# Designing a minibinder against a SinR family protein

The target was a SinR family protein from Gammaproteobacteria.

Target sequence: MSVYQINYDLRKQRDYSPLIERIQSYGTWCHPLKSAWIIVTDQTAVQVRDNLEAVMDGDDGLLVTRLQGEAAWYGLSNEISQWLKDNLQ

Starting binder: MYTIRKRYYRDGKLKIELELIFRDEKGTFAFILDYEGEPISVGKGPFTLDEAKAKILALIANRNPADLAEAEAAFDEAVAEIEAQRAAQ

Backbone model:
């Protein structure tokens, strides 16, 4: 299992529910910031990017980054903080 | 796919923002939940209706049990609106 941070830049006013639904289909997920998610999956970064870009527009931005475990944060909810402690090594 | 957004206020202050997403082909739900403007959404897997409701209510209970009745009402109203939209299709 690998942990990925997903960051996007959605540039048109449209329904992004299909993107959210696909991110939440990865089993374990966390939504710490409006345009950032963290997921745990056995997929590669390329597989995650391909899956998510399929429901995005050609002018959107998408970045999928594998996390190595070290993290620090500020101003996140207790629920998000606990998820990070449990899932980041 | 169906998406309903609900907001609940108490004493003029925004307490709960819920975005509920239903994938009718799979019978599964996804959600985004903010409490007092703060993201609190974490989860595991796509959800059945009962799983989504239980998770959302648990997240609100962890923040403030006084808001549970309204969180449940917001969820149930969102589901009813999704069902109404599906019936109109």
């Amino acid at each position: 299992m690998s942990v990925y941070q997903i960051n996007y830049d959605l540039r048109k006013q449209r329904d992004y529910s299909p993107l959210i639904e696909r991110i939440q289909s990865y089993g374990t997920w966390c939504h710490p910031l409006k345009s950032a998610w963290i997921i745990v999956t056995d997929q590669t970064a390329v597989q995650v990017r391909d899956n998510l870009e399929a429901v995005m527009d050609g002018d959107d931005g998408l970045l999928v980054t594998r996390l190595q475990g070290e993290a620090a944060w500020y101003g996140l909810s207790n629920e998000i903080s606990q998820w990070l402690k449990d899932n980041l090594q | 796919m169906y998406t309903i957004r609900k907001r609940y206020y108490r004493d003029g202050k925004l307490k709960i923002e819920l975005e509920l997403i239903f994938r009718d082909e799979k019978g599964t739900f996804a959600f985004i939940l903010d409490y007092e403007g703060e993201p609190i959404s974490v989860g595991k897997g796509p959800f059945t209706l009962d799983e989504a409701k239980a998770k959302i209510l648990a997240l609100i209970a962890n923040r403030n049990p006084a808001d549970l009745a309204e969180a449940e009402a917001a969820f149930d109203e969102a589901v009813a609106e999704i069902e109404a939209q599906r019936a109109a299709q």

All structures and binding effects here are computed estimates that only experiments could confirm.

## Step 1: R63D

R63, in the binder's first helix, lay against target E79 and formed a salt bridge with it. Against the target, the R63D variant was predicted to perform far worse than the starting design, which remained the current lead. No reliable binding arrangement emerged. Aspartate probably turned an attraction to E79 into repulsion.

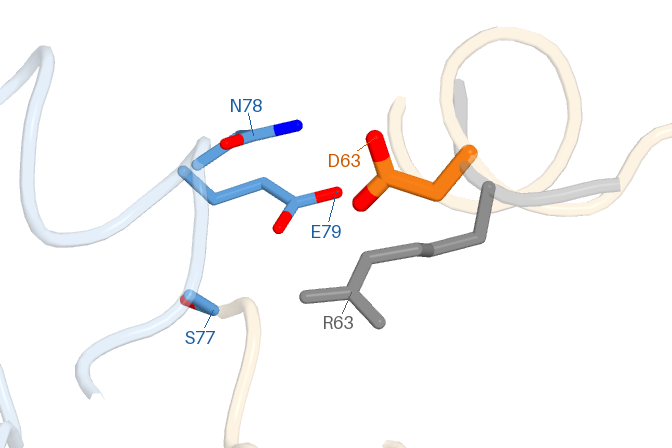
R63D overlaid on the lead's pose near target S77, N78 and E79, with the old side chain gray, the new one orange and target residues blue. In every panel, a dashed line is a polar contact in that particular model; a bond that most other predictions lack is treated as absent in the text.

## Step 2: S41G

Binder loop residue S41 touched target W29 and shared a backbone hydrogen bond with target H31. The S41G variant's predicted binding fell far below the current lead's, and the edit was dropped. Its placement on the target was uncertain. Glycine can make the same backbone bond, so the contacts alone did not explain the loss.

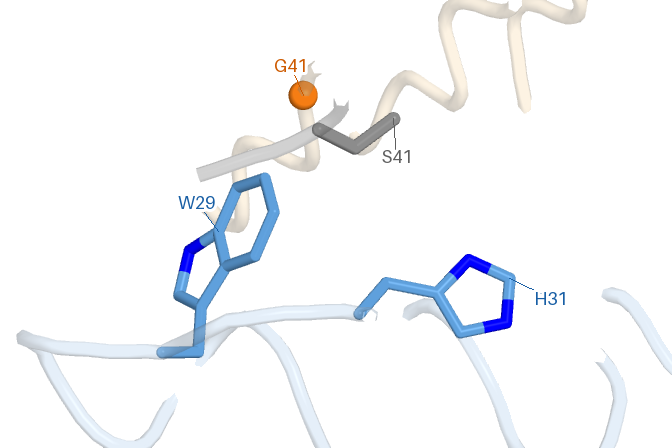
S41G overlaid on the lead's pose near target W29 and H31.

## Step 3: F31L

F31, on the binder's third strand, rested against target W29 while its backbone hydrogen-bonded to target Q24. With F31L, the binder was expected to grip the target far worse, so phenylalanine stayed. No convincing complex was found. Leucine is also hydrophobic, but probably could not replace a broad aromatic ring against tryptophan.

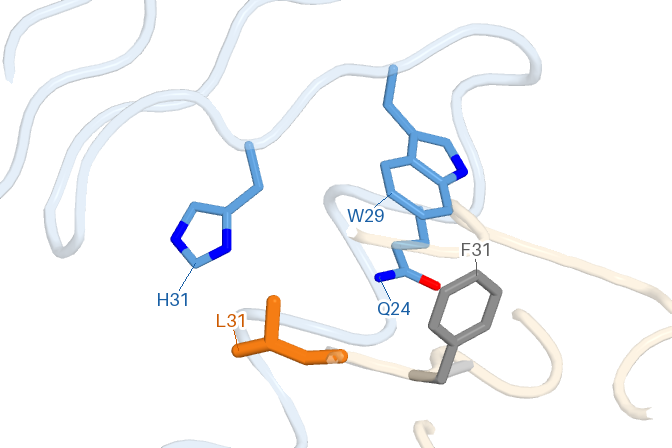
F31L overlaid on the lead's pose near target Q24, W29 and H31.

## Step 4: L14P

L14, on the binder's second strand, had no lasting contact with the target. Following L14P, the complex was predicted to be far less stable, and the edit was discarded. The variant could not be placed reliably. Proline lacks the amide hydrogen used in strand pairing, so it may have disturbed the binder's own fold.

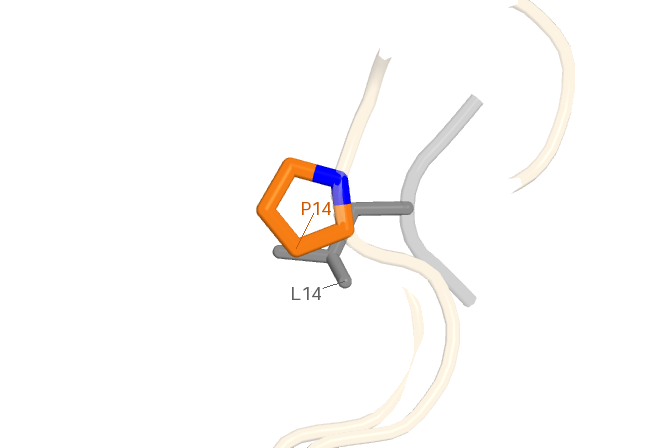
L14P overlaid on the lead's pose, with no target residue close enough to draw.

## Step 5: A58S

A58, in the binder's first helix, also lacked a steady target contact. Were A58S adopted, the target was predicted to be held about equally tightly, so the current lead stood. Serine found no steady partner, and binder N62 lost its hydrogen bond to target E79. The position seemed to tolerate either small side chain.

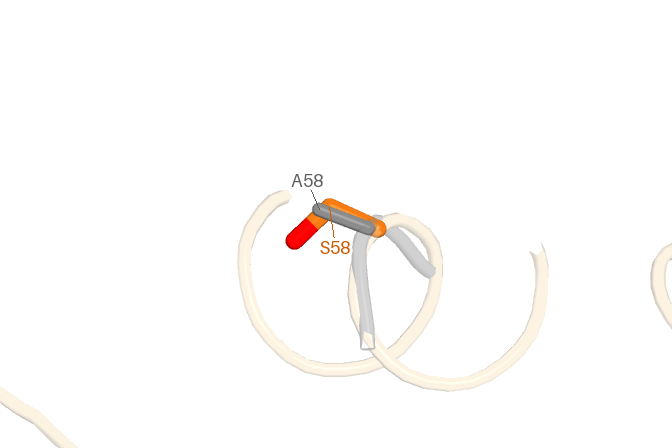
A58S, with no target residue close enough to draw.

## Step 6: P39G

Binder loop residue P39 hydrogen-bonded through its backbone to target S77. The change to P39G was predicted to leave the hold far looser, and proline was retained. No dependable pose resulted. Proline restricts the backbone whereas glycine frees it, so the loop may have lost a shape suited to the target.

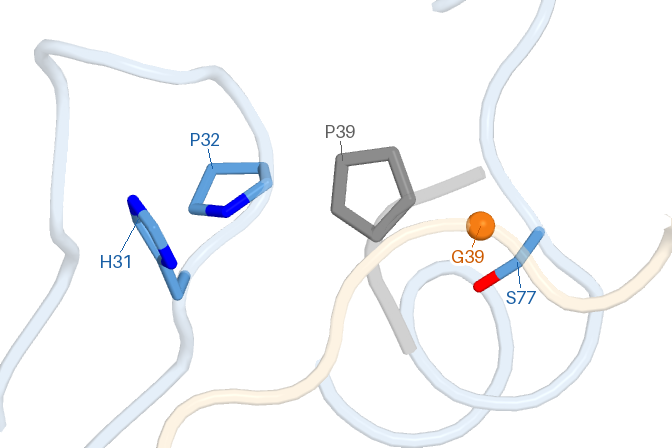
P39G overlaid on the lead's pose near target H31, P32 and S77.

## Step 7: G43F

Binder loop residue G43 paired backbone to backbone with target W29. Against the target, the G43F variant performed far worse than the current lead in the prediction and was set aside. Its binding position was unresolved. Such close backbone pairing probably left no room for a bulky side chain.

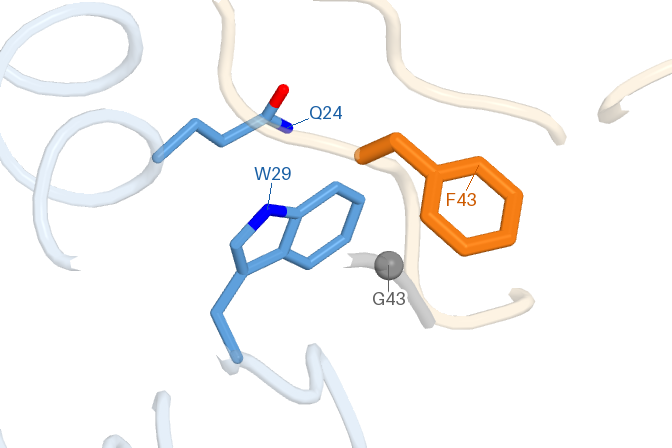
G43F overlaid on the lead's pose near target Q24 and W29.

## Step 8: S41N/L59I

Binder S41 met target W29 and H31, while L59, in the binder's first helix, leaned on target E79. The S41N/L59I variant's computed binding greatly underperformed the current lead's, and neither edit was kept. No trustworthy complex appeared. Asparagine might have crowded the loop, or β-branched isoleucine might have unsettled the helix, but this step could not separate them.

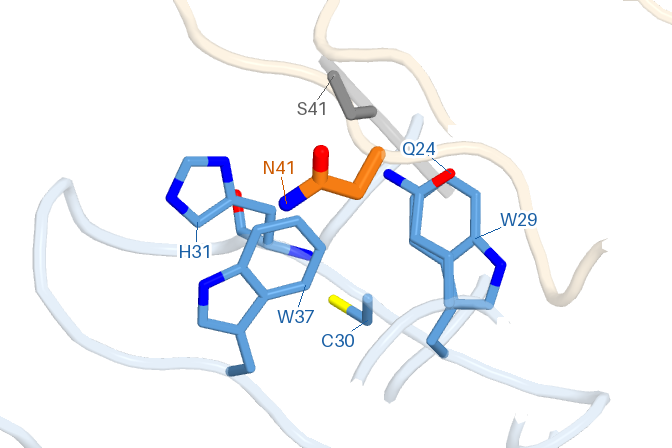
S41N overlaid on the lead's pose near target W29, H31 and W37.

## Step 9: R63Y

This edit again replaced the binder arginine that formed a salt bridge with target E79. With R63Y, the binder was predicted to grip far worse, so arginine stayed. Again there was no credible pose. Since both acidic and neutral aromatic replacements fared badly, a long, positive side chain seemed to suit this spot.

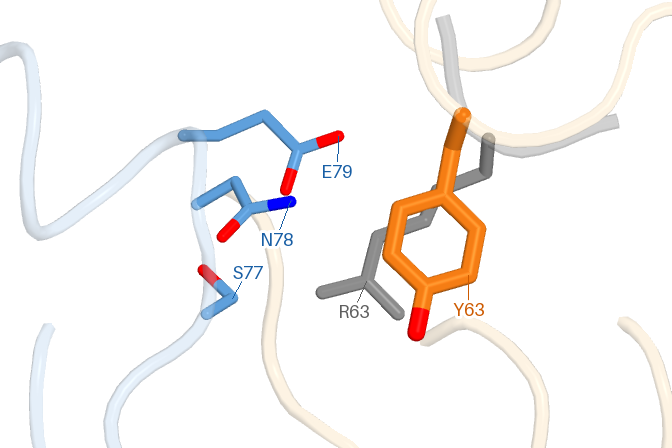
R63Y overlaid on the lead's pose near target S77, N78 and E79.

## Step 10: R23N

R23, on the binder's second strand, lay against target E21 and formed a salt bridge with it. Following R23N, the modelled complex was more stable, and this variant became the current lead. Asparagine still touched E21 and now hydrogen-bonded to it, while binder K26 took over the salt bridge. The shorter side chain may have let lysine approach, so that both residues engaged the glutamate.

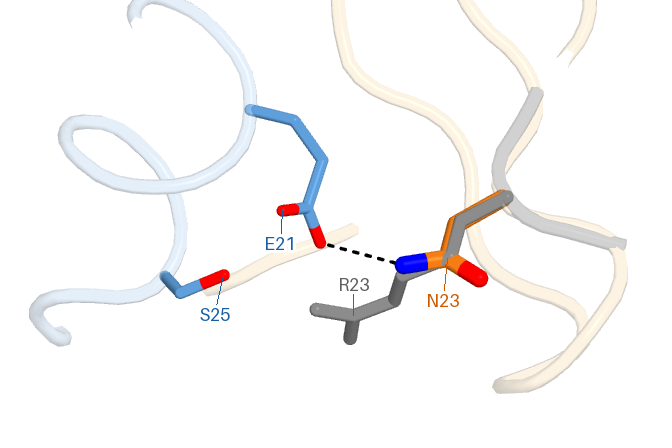
R23N near target E21 and S25.

## Step 11: E38P

Binder loop residue E38 touched target S77 and hydrogen-bonded to its backbone. Were E38P adopted, the target was expected to be held far more weakly, so it was rejected. Proline made no lasting target contact. Binder P39 also lost its bond to S77, and binder I40 left target E79, suggesting that consecutive prolines had reshaped the loop.

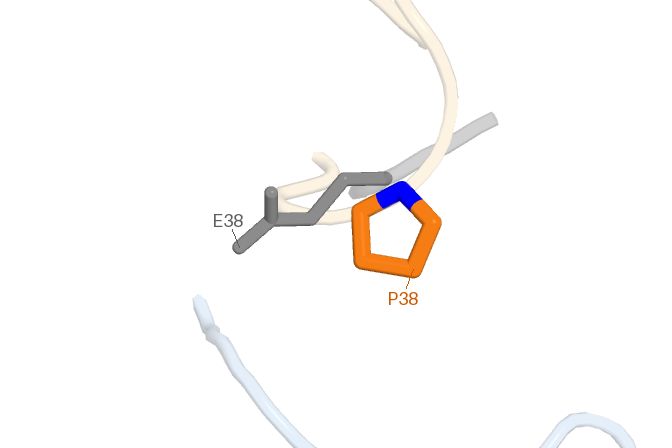
E38P with the old binder overlaid on the new pose and no target residue close enough to draw.

## Step 12: D34E

In the current lead, D34 on the binder's third strand formed a salt bridge with target K34. The change to D34E tightened the predicted hold, giving a new lead carrying R23N/D34E.

Glutamate only grazed K34. Elsewhere, binder E19 gained a hydrogen bond to target S17, and binder P39 settled against target H31 and L33. P39 gave up its bond to target S77, and binder I40 lost contact with target E79. The benefit probably came from this rearrangement rather than from charge pairing at the edited position.

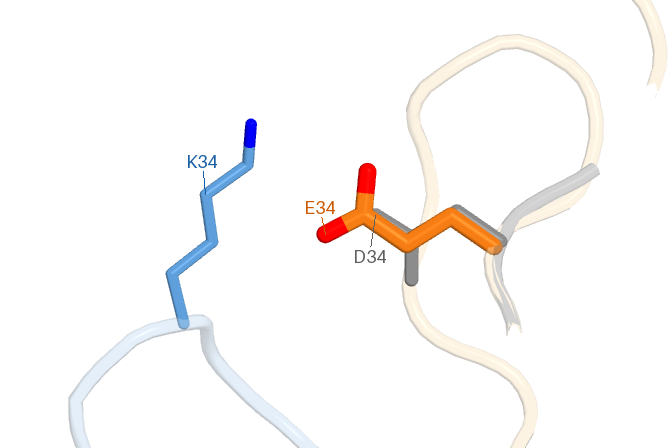
D34E near target K34.

## Step 13: F31L

Binder F31, which contacted target W29 and Q24, was revisited in the new background. Against the target, the F31L variant was computed to perform worse than the current lead and was not kept. Leucine preserved the backbone bond to Q24 but lost W29. Hydrogen bonds from binder E19, G43 and G45 to target S17, T28 and Y26, respectively, also disappeared. The aromatic ring probably helped seat the neighboring loop.

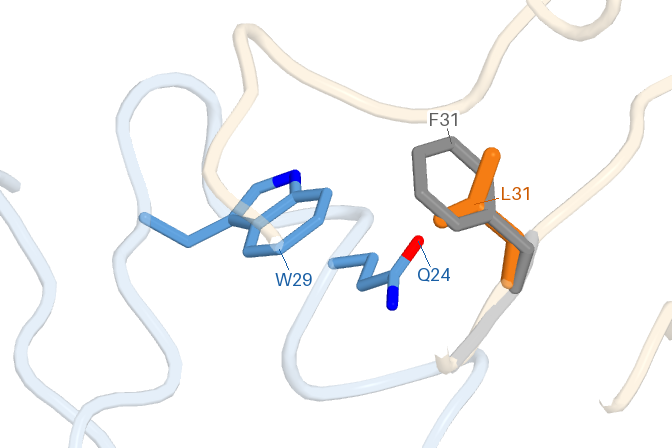
F31L near target Q24 and W29.

## Step 14: G43Q

Binder G43 now hydrogen-bonded through its backbone to target T28 as well as W29. The G43Q variant's predicted binding fell far short of the current lead's, so glycine remained. No reliable pose was obtained. Flexible, polar glutamine fared badly just as phenylalanine had, suggesting a need for glycine's small size or backbone freedom.

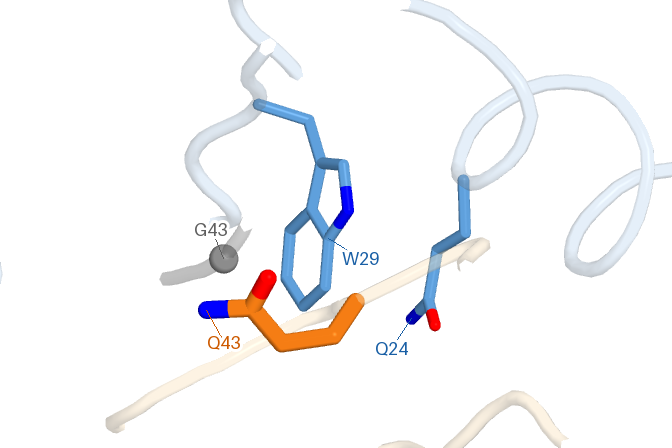
G43Q overlaid on the lead's pose near target Q24 and W29.

## Step 15: P39A

Binder P39 now nestled against target H31, L33 and K34. With P39A, the binder was predicted to grip the target worse, and the lead was unchanged. Alanine lost that packing and restored the backbone bond to target S77, while binder I40 shifted from S77 to target E79. The bonds from binder E19 and G45 to target S17 and Y26 vanished. Proline's ring seemed to provide both loop shape and contact surface.

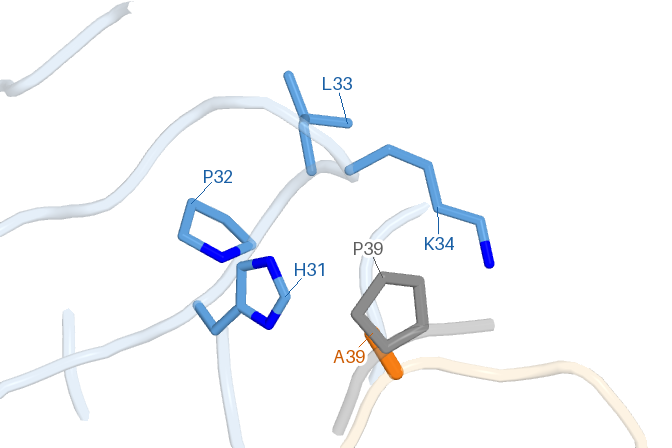
P39A near target H31, L33 and K34.

## Step 16: S41N

Binder S41 still touched target W29 and paired with the backbone of target H31. Following S41N alone, the complex was predicted to be far less stable, and the edit was abandoned. Asparagine kept both contacts and added packing against H31, but binder G43 and G45 lost their bonds to target T28 and Y26. The larger side chain probably displaced the loop, costing more than it added.

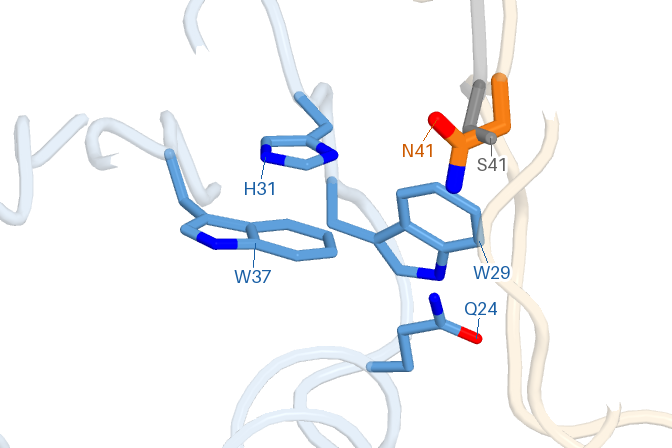
S41N near target W29, H31 and W37.

## Step 17: S41G

Binder S41, beside target W29 and H31, was again replaced by glycine, this time alongside R23N/D34E. With S41G adopted, the target was predicted to be held more tightly, and the variant became the current lead.

Glycine gave up the W29 contact but kept the H31 backbone bond, and binder V42 gained contact with target E79. The same edit had fared far worse in step 2. Extra flexibility may have helped only once the earlier edits had repositioned the loop, although the contacts did not establish this.

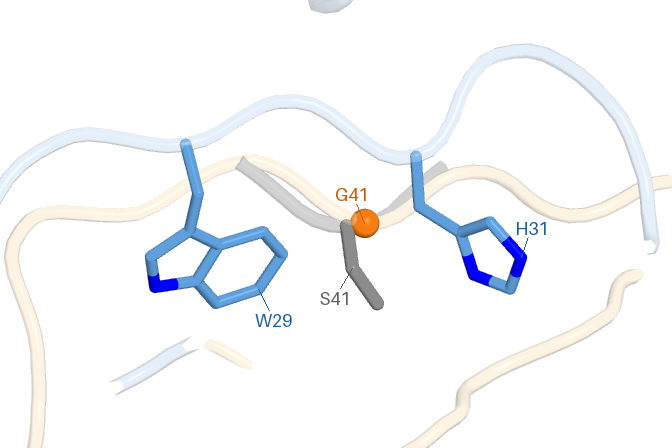
S41G near target W29 and H31.

## Step 18: P46L/A58S

Binder loop residue P46 only brushed target Q24 and S25, and helical binder residue A58 scarcely reached target E79. The change to P46L/A58S made the predicted hold tighter, and both edits were carried forward.

L46 lay against target E21, Q24 and S25 and formed a backbone hydrogen bond with Q24, plausibly using the amide hydrogen that proline lacks. S58 remained marginal. These contacts and the neutral result in step 5 suggested that leucine contributed more, but neither edit was isolated in this background.

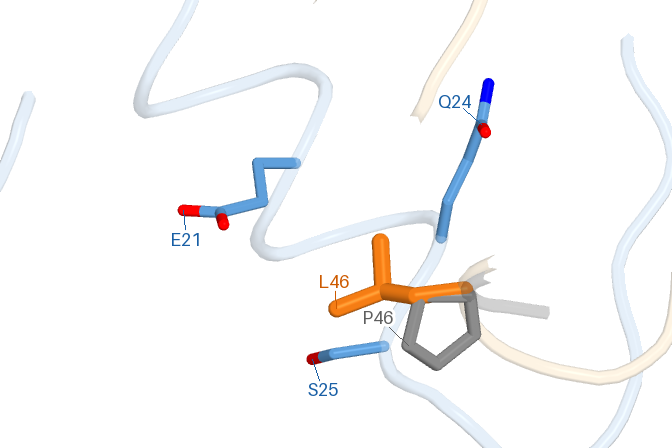
P46L near target E21, Q24 and S25.

## The resulting design

The best design carried R23N/D34E/S41G/P46L/A58S. It was predicted to bind far better than the starting design, with a confidently modelled interface.

Final binder: MYTIRKRYYRDGKLKIELELIFNDEKGTFAFILEYEGEPIGVGKGLFTLDEAKAKILSLIANRNPADLAEAEAAFDEAVAEIEAQRAAQ

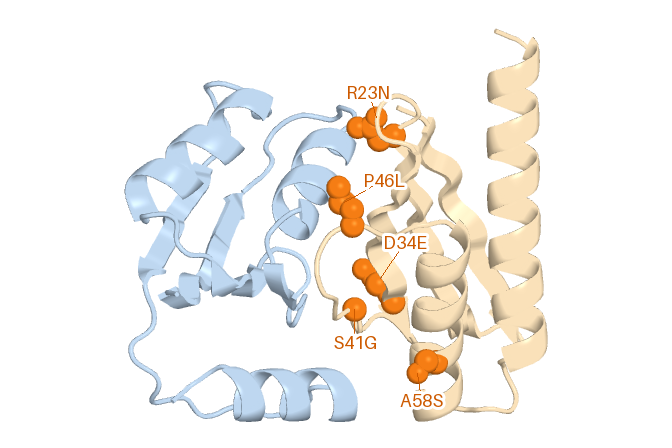
The final complex, with the target pale blue, the binder pale orange and side chains that differ from the start as orange spheres.

## What this target wants from a binder

The predictions favored close backbone pairing along target Y26 to H31, supplied by binder G41, G43 and G45. Position 43 favored glycine, whereas position 41 did so only after other edits.

Hydrophobic side chains surrounded this pairing. Binder F31 and F47 met target W29, with an aromatic ring favored at 31. Binder I32 contacted target I20, H31 and W37, binder V42 met target C30, I80 and W83, and binder L46 covered target Q24 and S25. Proline was favored at binder 39, against target H31 and L33.

At the polar edges, the predictions favored binder N23 and K26 at target E21, glutamate at binder 34 near target K34, and binder E38 at target S77. Arginine was preferred at binder 63, although it finally touched S77, leaving binder L59 and N62 to engage target E79.

The predictions disfavored larger side chains at binder 41 and 43, proline at 14 or 38, and replacing F31, P39 or R63. They also favored judging each edit by its effect on the whole interface in the current lead.